# A minibinder against a Nocardia DUF4440 protein

The target is a DUF4440 domain-containing protein from Nocardia. All structures and binding effects described here are computed, and none has been measured.

Target sequence: MAAQFAEGLQQSGAAGDADGYDAAFAADVFWGSPYGASVTGYSELNAIHRRLMNARVAPPSYFEVVGATSPAPGVVLTQIRRLAAEAGGFSEIAMYVLVEKDGRWWLAGAQNTPITDPPQRAGASS

Starting design: GKLTVDLIAIKDGKETEKVVDIDTDNLSLEQISDIISKEAEKIAKPGDILVIIMTAEDAKPKRVGYLVIQYPFKKIPVAVLAPILN

The starting design has 86 residues and meets the target mainly through its strands. On binder strand 4, V68 makes a backbone hydrogen bond to target S33, while Q70 lies against target A37 and hydrogen-bonds to the backbone of target S38. On the same strand, V64 and Y66 touch target V57, and Y66 also reaches target L52. Binder L67 and I69, with V80 of helix 2, gather around the target's loop residue Y35.

Along binder strand 3, I49 meets target V39, V51 meets target I48, and I53 meets target L52 and A55. On strand 1, I10 rests on the target's helical residues E44 and I48, and I8 on target R51, which forms salt bridges with E15 and E17 of binder strand 2. Each design below is made from the best so far, the incumbent, and compared with it.

1. Where V51F and I69V are made, predicted affinity slips. The phenyl ring on strand 3 reaches beyond target I48 to R51 and L52, but binder I10 loses target I48, and binder I53 trades target L52 and A55 for V57. The ring may be displacing its neighbours. Meanwhile the shorter V69 only grazes target Y35. Despite a new hydrogen bond from binder Y66 to target R82, the starting design remains the incumbent.

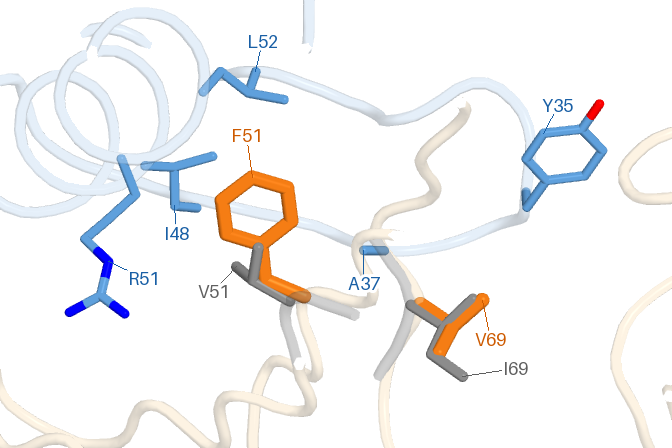
V51F and I69V near target Y35, I48, R51 and L52, with old side chains gray, new ones orange and target residues blue. In every panel, a dashed line is a polar contact in that particular model; the text goes by what most predictions agree on, which may be fewer bonds.

2. With G13Y, E17F, I49T and Q70N, the modelled association seems to deteriorate. Loop residue Y13 gains a hydrogen bond to target S43, and N70 keeps the glutamine's contacts. However, F17 replaces a salt bridge to target R51 with simple packing, the more polar T49 nearly loses target V39, and binder I10 leaves target E44 and I48. These losses plausibly outweigh the gains, and nothing is kept.

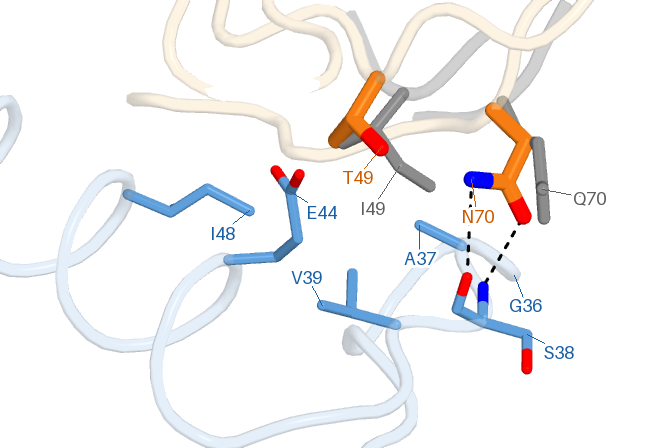
Q70N and I49T beside target A37, S38, V39 and I48.

3. Carrying K11Q, E15D, Y66F and I69L, the binder is predicted to be little different from the incumbent, which stays. The interface chemistry is largely conserved: D15 still pairs with target R51, L69 still covers target Y35, and F66 retains target L52 and V57 while adding F90. Binder K11 had only a marginal contact with target E44 to lose.

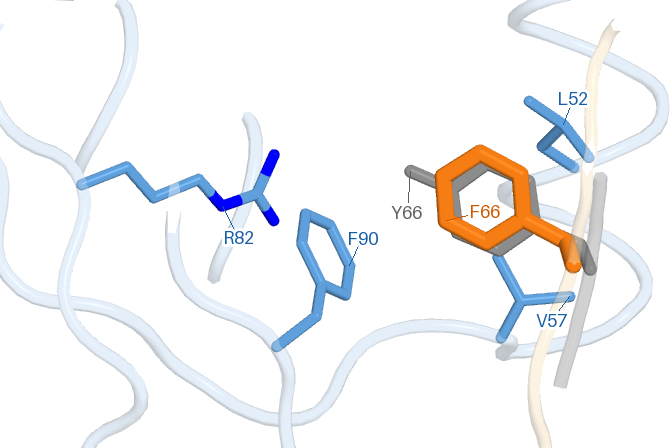
Y66F among target L52, V57, R82 and F90.

4. When G13Y and V80E are modelled, the complex is destabilized, and neither is retained. Y13 lies against target S43 and E44, where glycine offered almost nothing, and E80 adds a hydrogen bond to target Y35 while still touching it. The contacts alone do not explain the loss. One possibility is the cost of partly burying a carboxylate where valine sat.

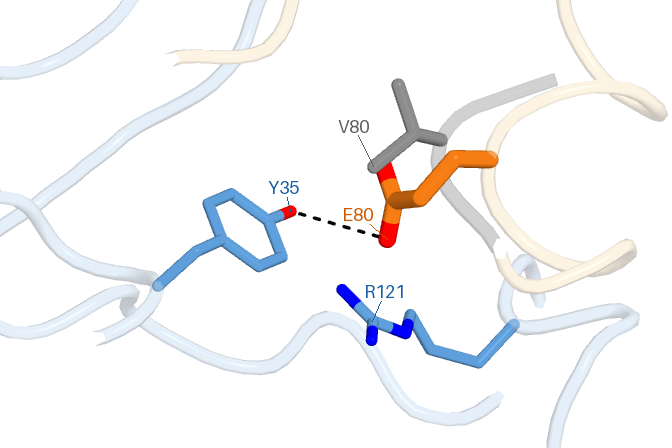
V80E with target Y35 and R121.

5. Following K11R, T55I, P77L and I84L, the binder is expected to bind about as tightly as the incumbent, which is retained. None of the new side chains has a lasting contact with the target. Elsewhere, binder I76 gains target Y35 while binder Q70 lets go of target A37 and S38, changes that may offset each other.

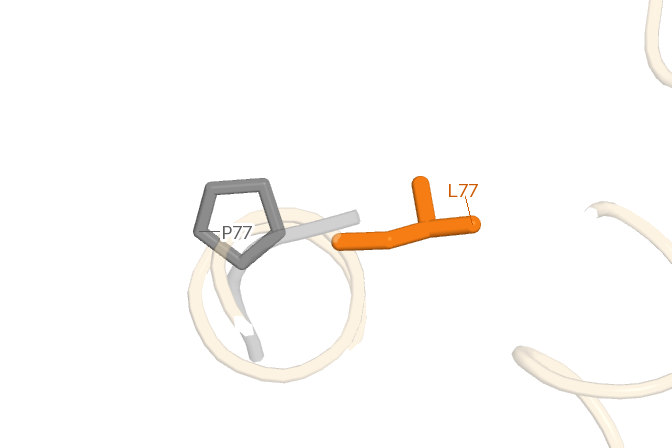
P77L, with no target residue near enough to draw.

6. Where K11E, L67Y, V68A and Q70F are made, predicted affinity falls steeply, and the design is dropped. No reliable bound arrangement emerges, so only the old contacts can be read. L67, V68 and Q70 form the stretch of strand 4 that meets target S33, Y35, A37 and S38. Reshaping it and removing its side-chain amide may undo the fit.

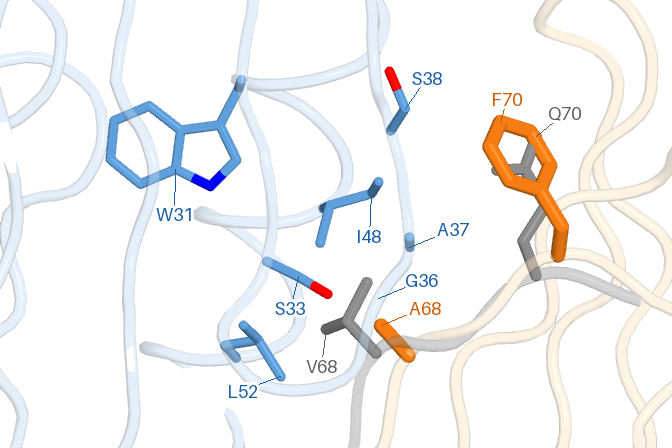
V68A and Q70F near target S33, A37, S38 and I48.

7. With I8V, I53Q, Q70R and V80I, the computed association seems to deteriorate sharply. V8, R70 and I80 keep their predecessors' partners. Q53 hydrogen-bonds to the backbone of target L52 and exchanges target A55 for R56, while binder V64 and Y66 both lose target V57. A polar amide may unsettle this hydrophobic patch, though its effect is not isolated. The incumbent stands.

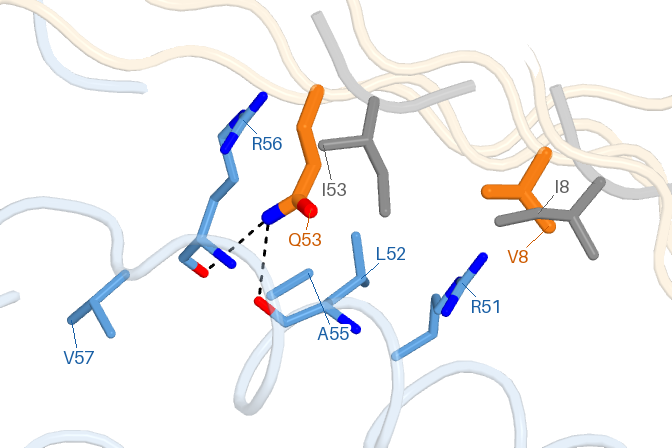
I53Q and I8V beside target R51, L52, A55, R56 and V57.

8. Carrying G13L and P83R, the design is predicted to be a stronger binder than the incumbent, and replaces it. Both positions previously only brushed the target. Now L13 extends from its loop onto target S43 and E44, and R83 reaches from helix 2 across target G88, G89 and F90. Glycines leave a loop's backbone accessible, which may suit a long side chain with a flat end. Either mutation, or both, could supply the gain.

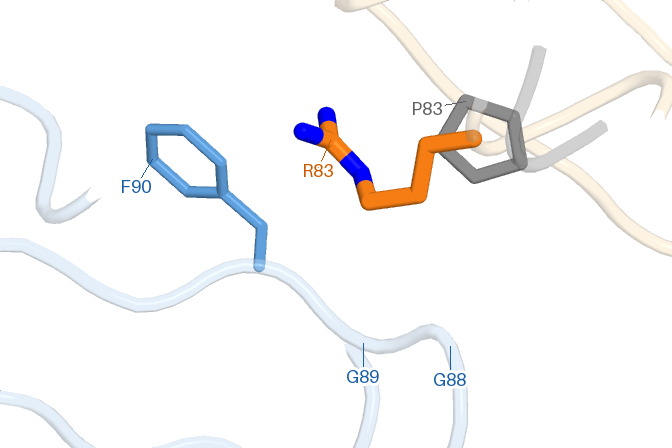
P83R alongside target G88, G89 and F90.

9. When P77Y and R83I are modelled, the complex loses stability. Y77 touches target Y35, as proline does in the incumbent, but the shorter, branched I83 gives up target G89 and F90 and scarcely reaches G88. Lost coverage of that loop is the likelier cause, and the incumbent keeps its place.

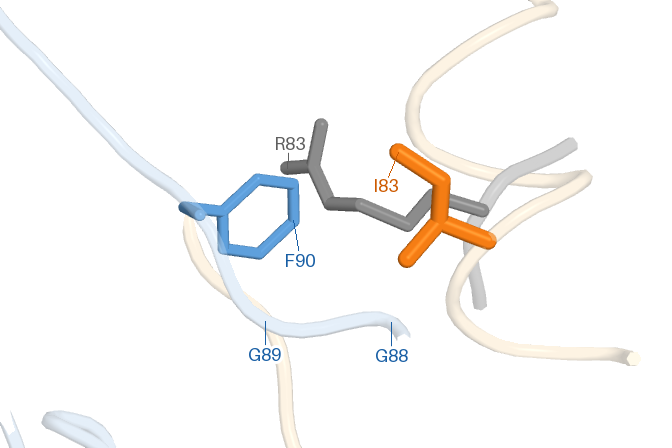
R83I alongside target G88, G89 and F90.

10. Following L13M, I49S, I53L and V68F, the binder is expected to bind far less tightly, and the design is set aside. S49 all but loses target V39, L53 loses target L52, and M13 shifts from target E44 toward A47. F68 keeps the backbone hydrogen bond to target S33 and spreads over target A37, V39 and I48. Extra bulk on strand 4 apparently cannot make up for thinner packing on strand 3, and may itself crowd the site.

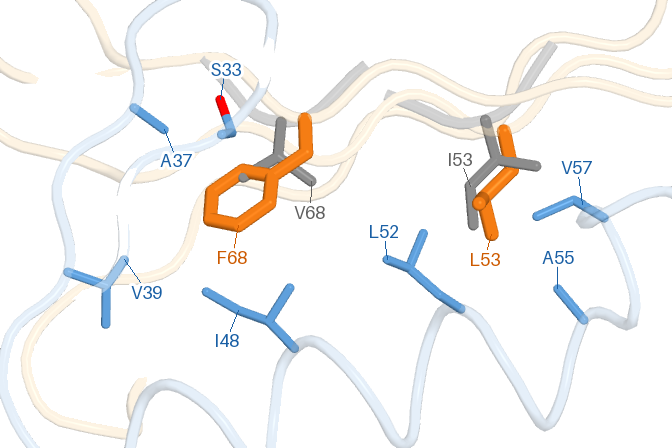
V68F and I53L among target S33, V39, I48, L52 and V57.

11. Where D12R, E15Y, Y66M and R83I are made, computed affinity drops a long way, and none is kept. The binder cannot be placed with confidence. The mutations remove an acid paired with target R51, the ring lying on target L52 and V57, and the arginine spanning target G88 to F90, so several supports probably weaken together.

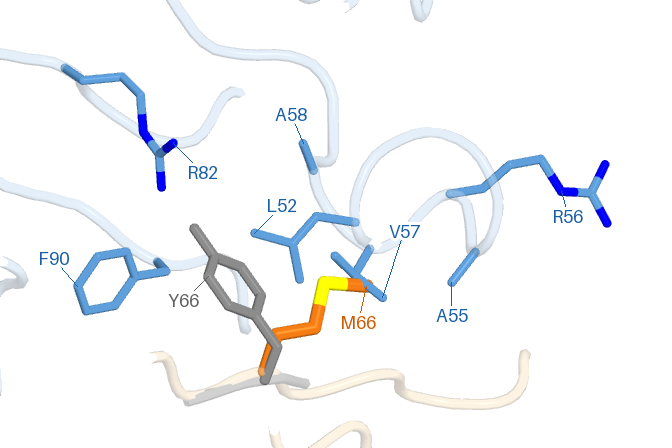
Y66M, with the variant laid onto the earlier design's pose, near target L52, V57, R82 and F90.

12. With L13G, G65L, V80P and R83P, the modelled association seems to weaken. Restoring glycine and proline removes the contacts with target S43, E44, G89 and F90, and the result agrees with design 8. L65 finds no steady partner. P80 still touches target Y35, although proline may strain helix 2. The incumbent is unchanged.

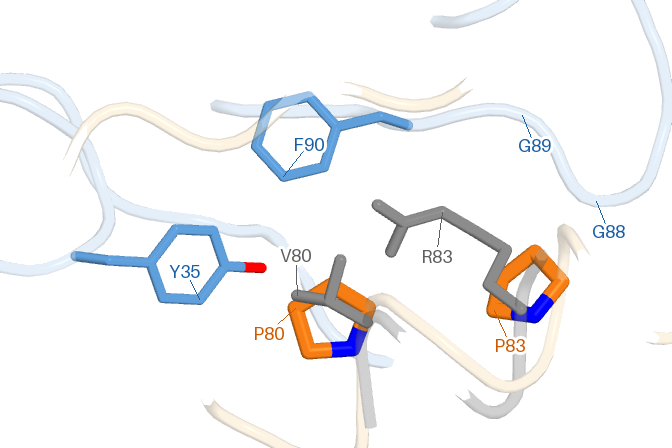
R83P and V80P with target Y35, G88, G89 and F90.

13. Carrying I10H and V51W, the design is predicted to be a much weaker binder than the incumbent, and is discarded. H10 only skims target E44, on which isoleucine rested. W51 keeps target I48 and adds target R51, but binder I53 loses target A55, as in design 1. The recurrence suggests that a large ring at binder position 51 disturbs packing against the target helix.

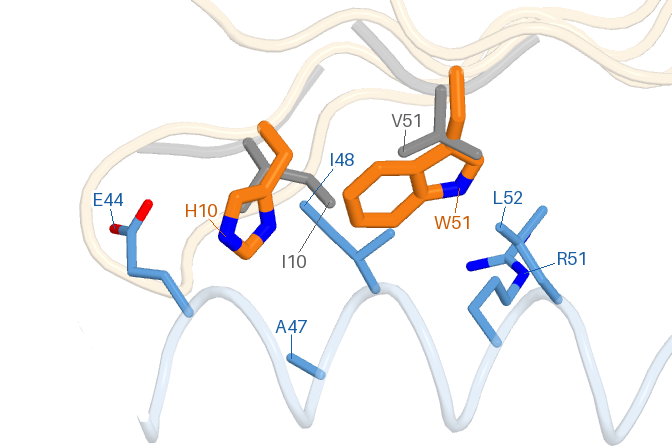
V51W and I10H beside target E44, A47, I48 and R51.

14. When P61S and V64S are modelled, the complex is stabilized, and both enter the incumbent. The direct contacts say little: binder position 61 has no steady partner before or after, and S64 touches target V57 as valine did. Nearby, binder Y66 gains target A58 and F90. Replacing proline or trimming the valine may let strand 4 settle closer to these target loops.

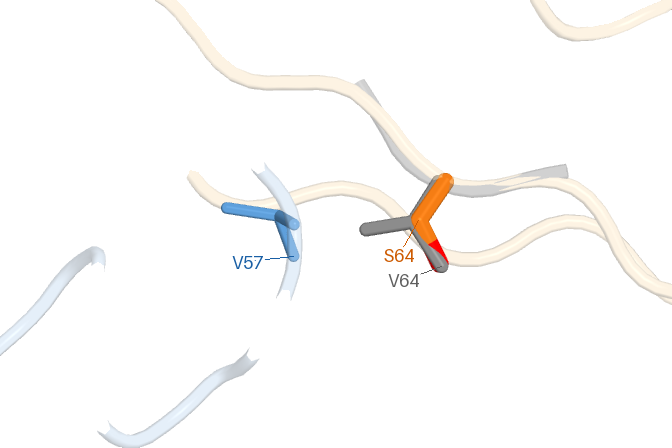
V64S next to target V57.

15. Following L13K, E15R, L67V and Q70K, the binder is expected to bind less tightly, so the incumbent stays. K13 abandons target S43 and E44, R15 forfeits the salt bridge to target R51, and K70 loses the hydrogen bond to target S38. V67 still meets target Y35. A new salt bridge from binder D6 to target R51 seems insufficient compensation.

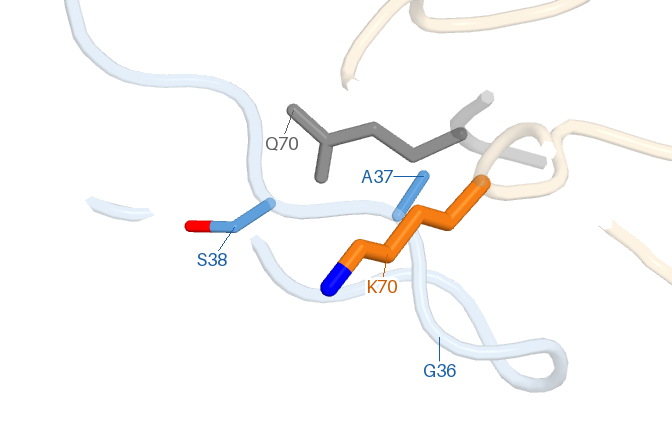
Q70K beside target G36, A37 and S38.

16. Where D21E, I49V, I52N and T55I are made, predicted affinity climbs, and all four are carried forward. V49 preserves the hydrophobic contact with target V39 that threonine and serine largely lost. E21 and N52, like their predecessors, have no steady target partner, I55 merely brushes target V57, and binder Y66 loses target F90. The contacts do not account for this gain.

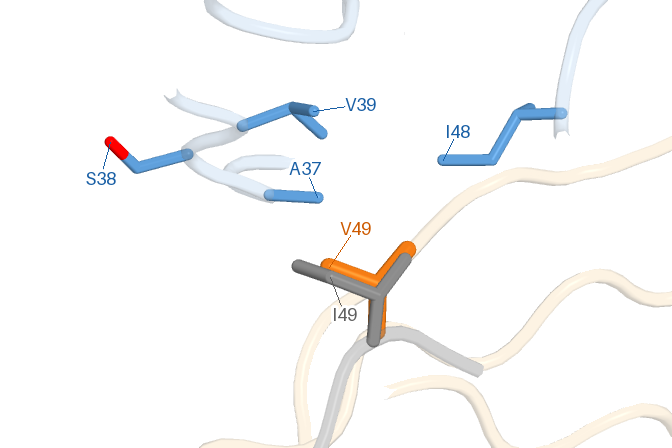
I49V near target A37, S38, V39 and I48.

17. With L13R, S64W, G65Y and Q70L, the predicted association seems to deteriorate severely, and the incumbent stands. R13 retains only a faint contact with target S43. W64 leaves target V57 for R56 and P59, and Y65 reaches target F90. L70, lacking an amide side chain, loses target S38 and instead forms a main-chain hydrogen bond with the backbone of target Y35. Together these changes suggest that strand 4 shifts into a poorer position.

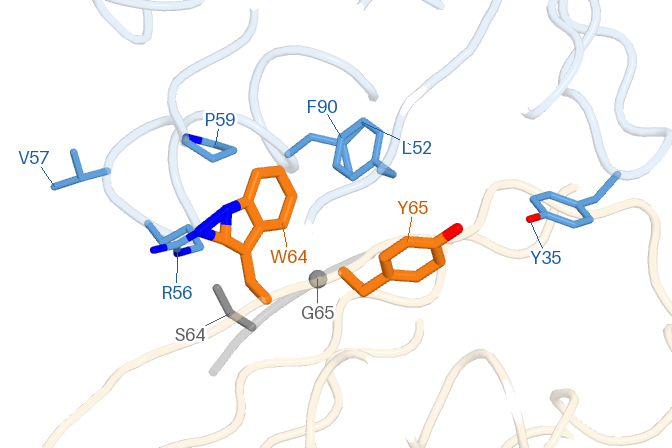
S64W and G65Y among target R56, V57, P59 and F90.

18. Carrying V51F and Q70Y, the design is expected to be a far weaker binder than the incumbent, and is not adopted. No dependable pose is found. Aromatic rings replace both the compact valine on target I48 and the glutamine bonded to target S38. Crowding is a reasonable inference, consistent with the earlier designs bearing rings at either position.

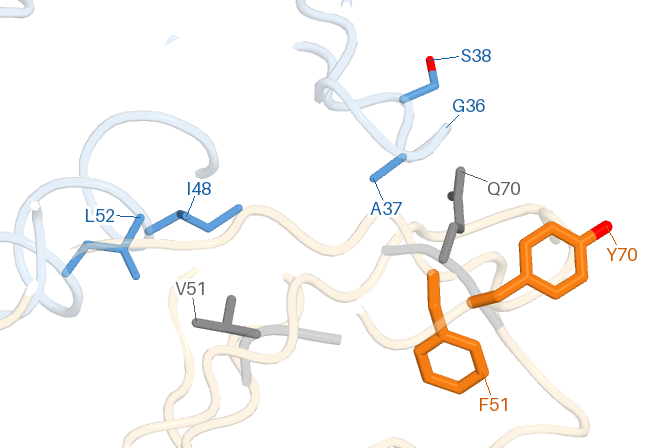
Q70Y and V51F, with the variant laid onto the earlier design's pose, near target A37, S38, I48 and L52.

The best overall is design 16, which carries G13L, D21E, I49V, I52N, T55I, P61S, V64S and P83R. It is predicted to bind far better than the starting design, and its interface is modelled with confidence.

Final design: GKLTVDLIAIKDLKETEKVVEIDTDNLSLEQISDIISKEAEKIAKPGDVLVNIMIAEDAKSKRSGYLVIQYPFKKIPVAVLARILN

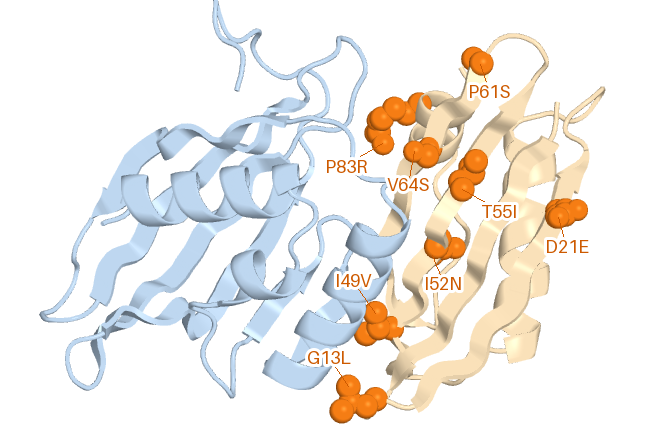
The whole final complex, with the target pale blue, the binder pale orange and side chains that differ from the start as orange spheres.

The predictions favor compact hydrophobic side chains on binder strand 3: valine or isoleucine at 49 for target V39, valine at 51 for target I48, and isoleucine at 53 for target L52, A55 and V57. On strand 4 they favor V68 with its backbone bond to target S33, a small residue at 64, and an aromatic ring at 66 over target L52 and V57. Glutamine is preferred at 70, where every replacement occurs in a design predicted to be weaker, although design 5 loses its contacts without evident cost.

Around this core, the favored designs keep aliphatic residues at binder 67, 69 and 80 against target Y35, isoleucines at binder 8 and 10, and acids at binder 15 and 17 for target R51. They extend the interface with binder L13 on target S43 and E44 and binder R83 along target G88 to F90.

The predictions disfavor rings at binder 51 and 70, polar residues at 49 and 53, loss of the acids, and shortening of R83. Because mutations come in groups, each of these preferences is an inference. Added contacts often accompany weaker predicted binding, so a larger side chain looks most promising where it reaches unused target surface and leaves the core packing largely intact.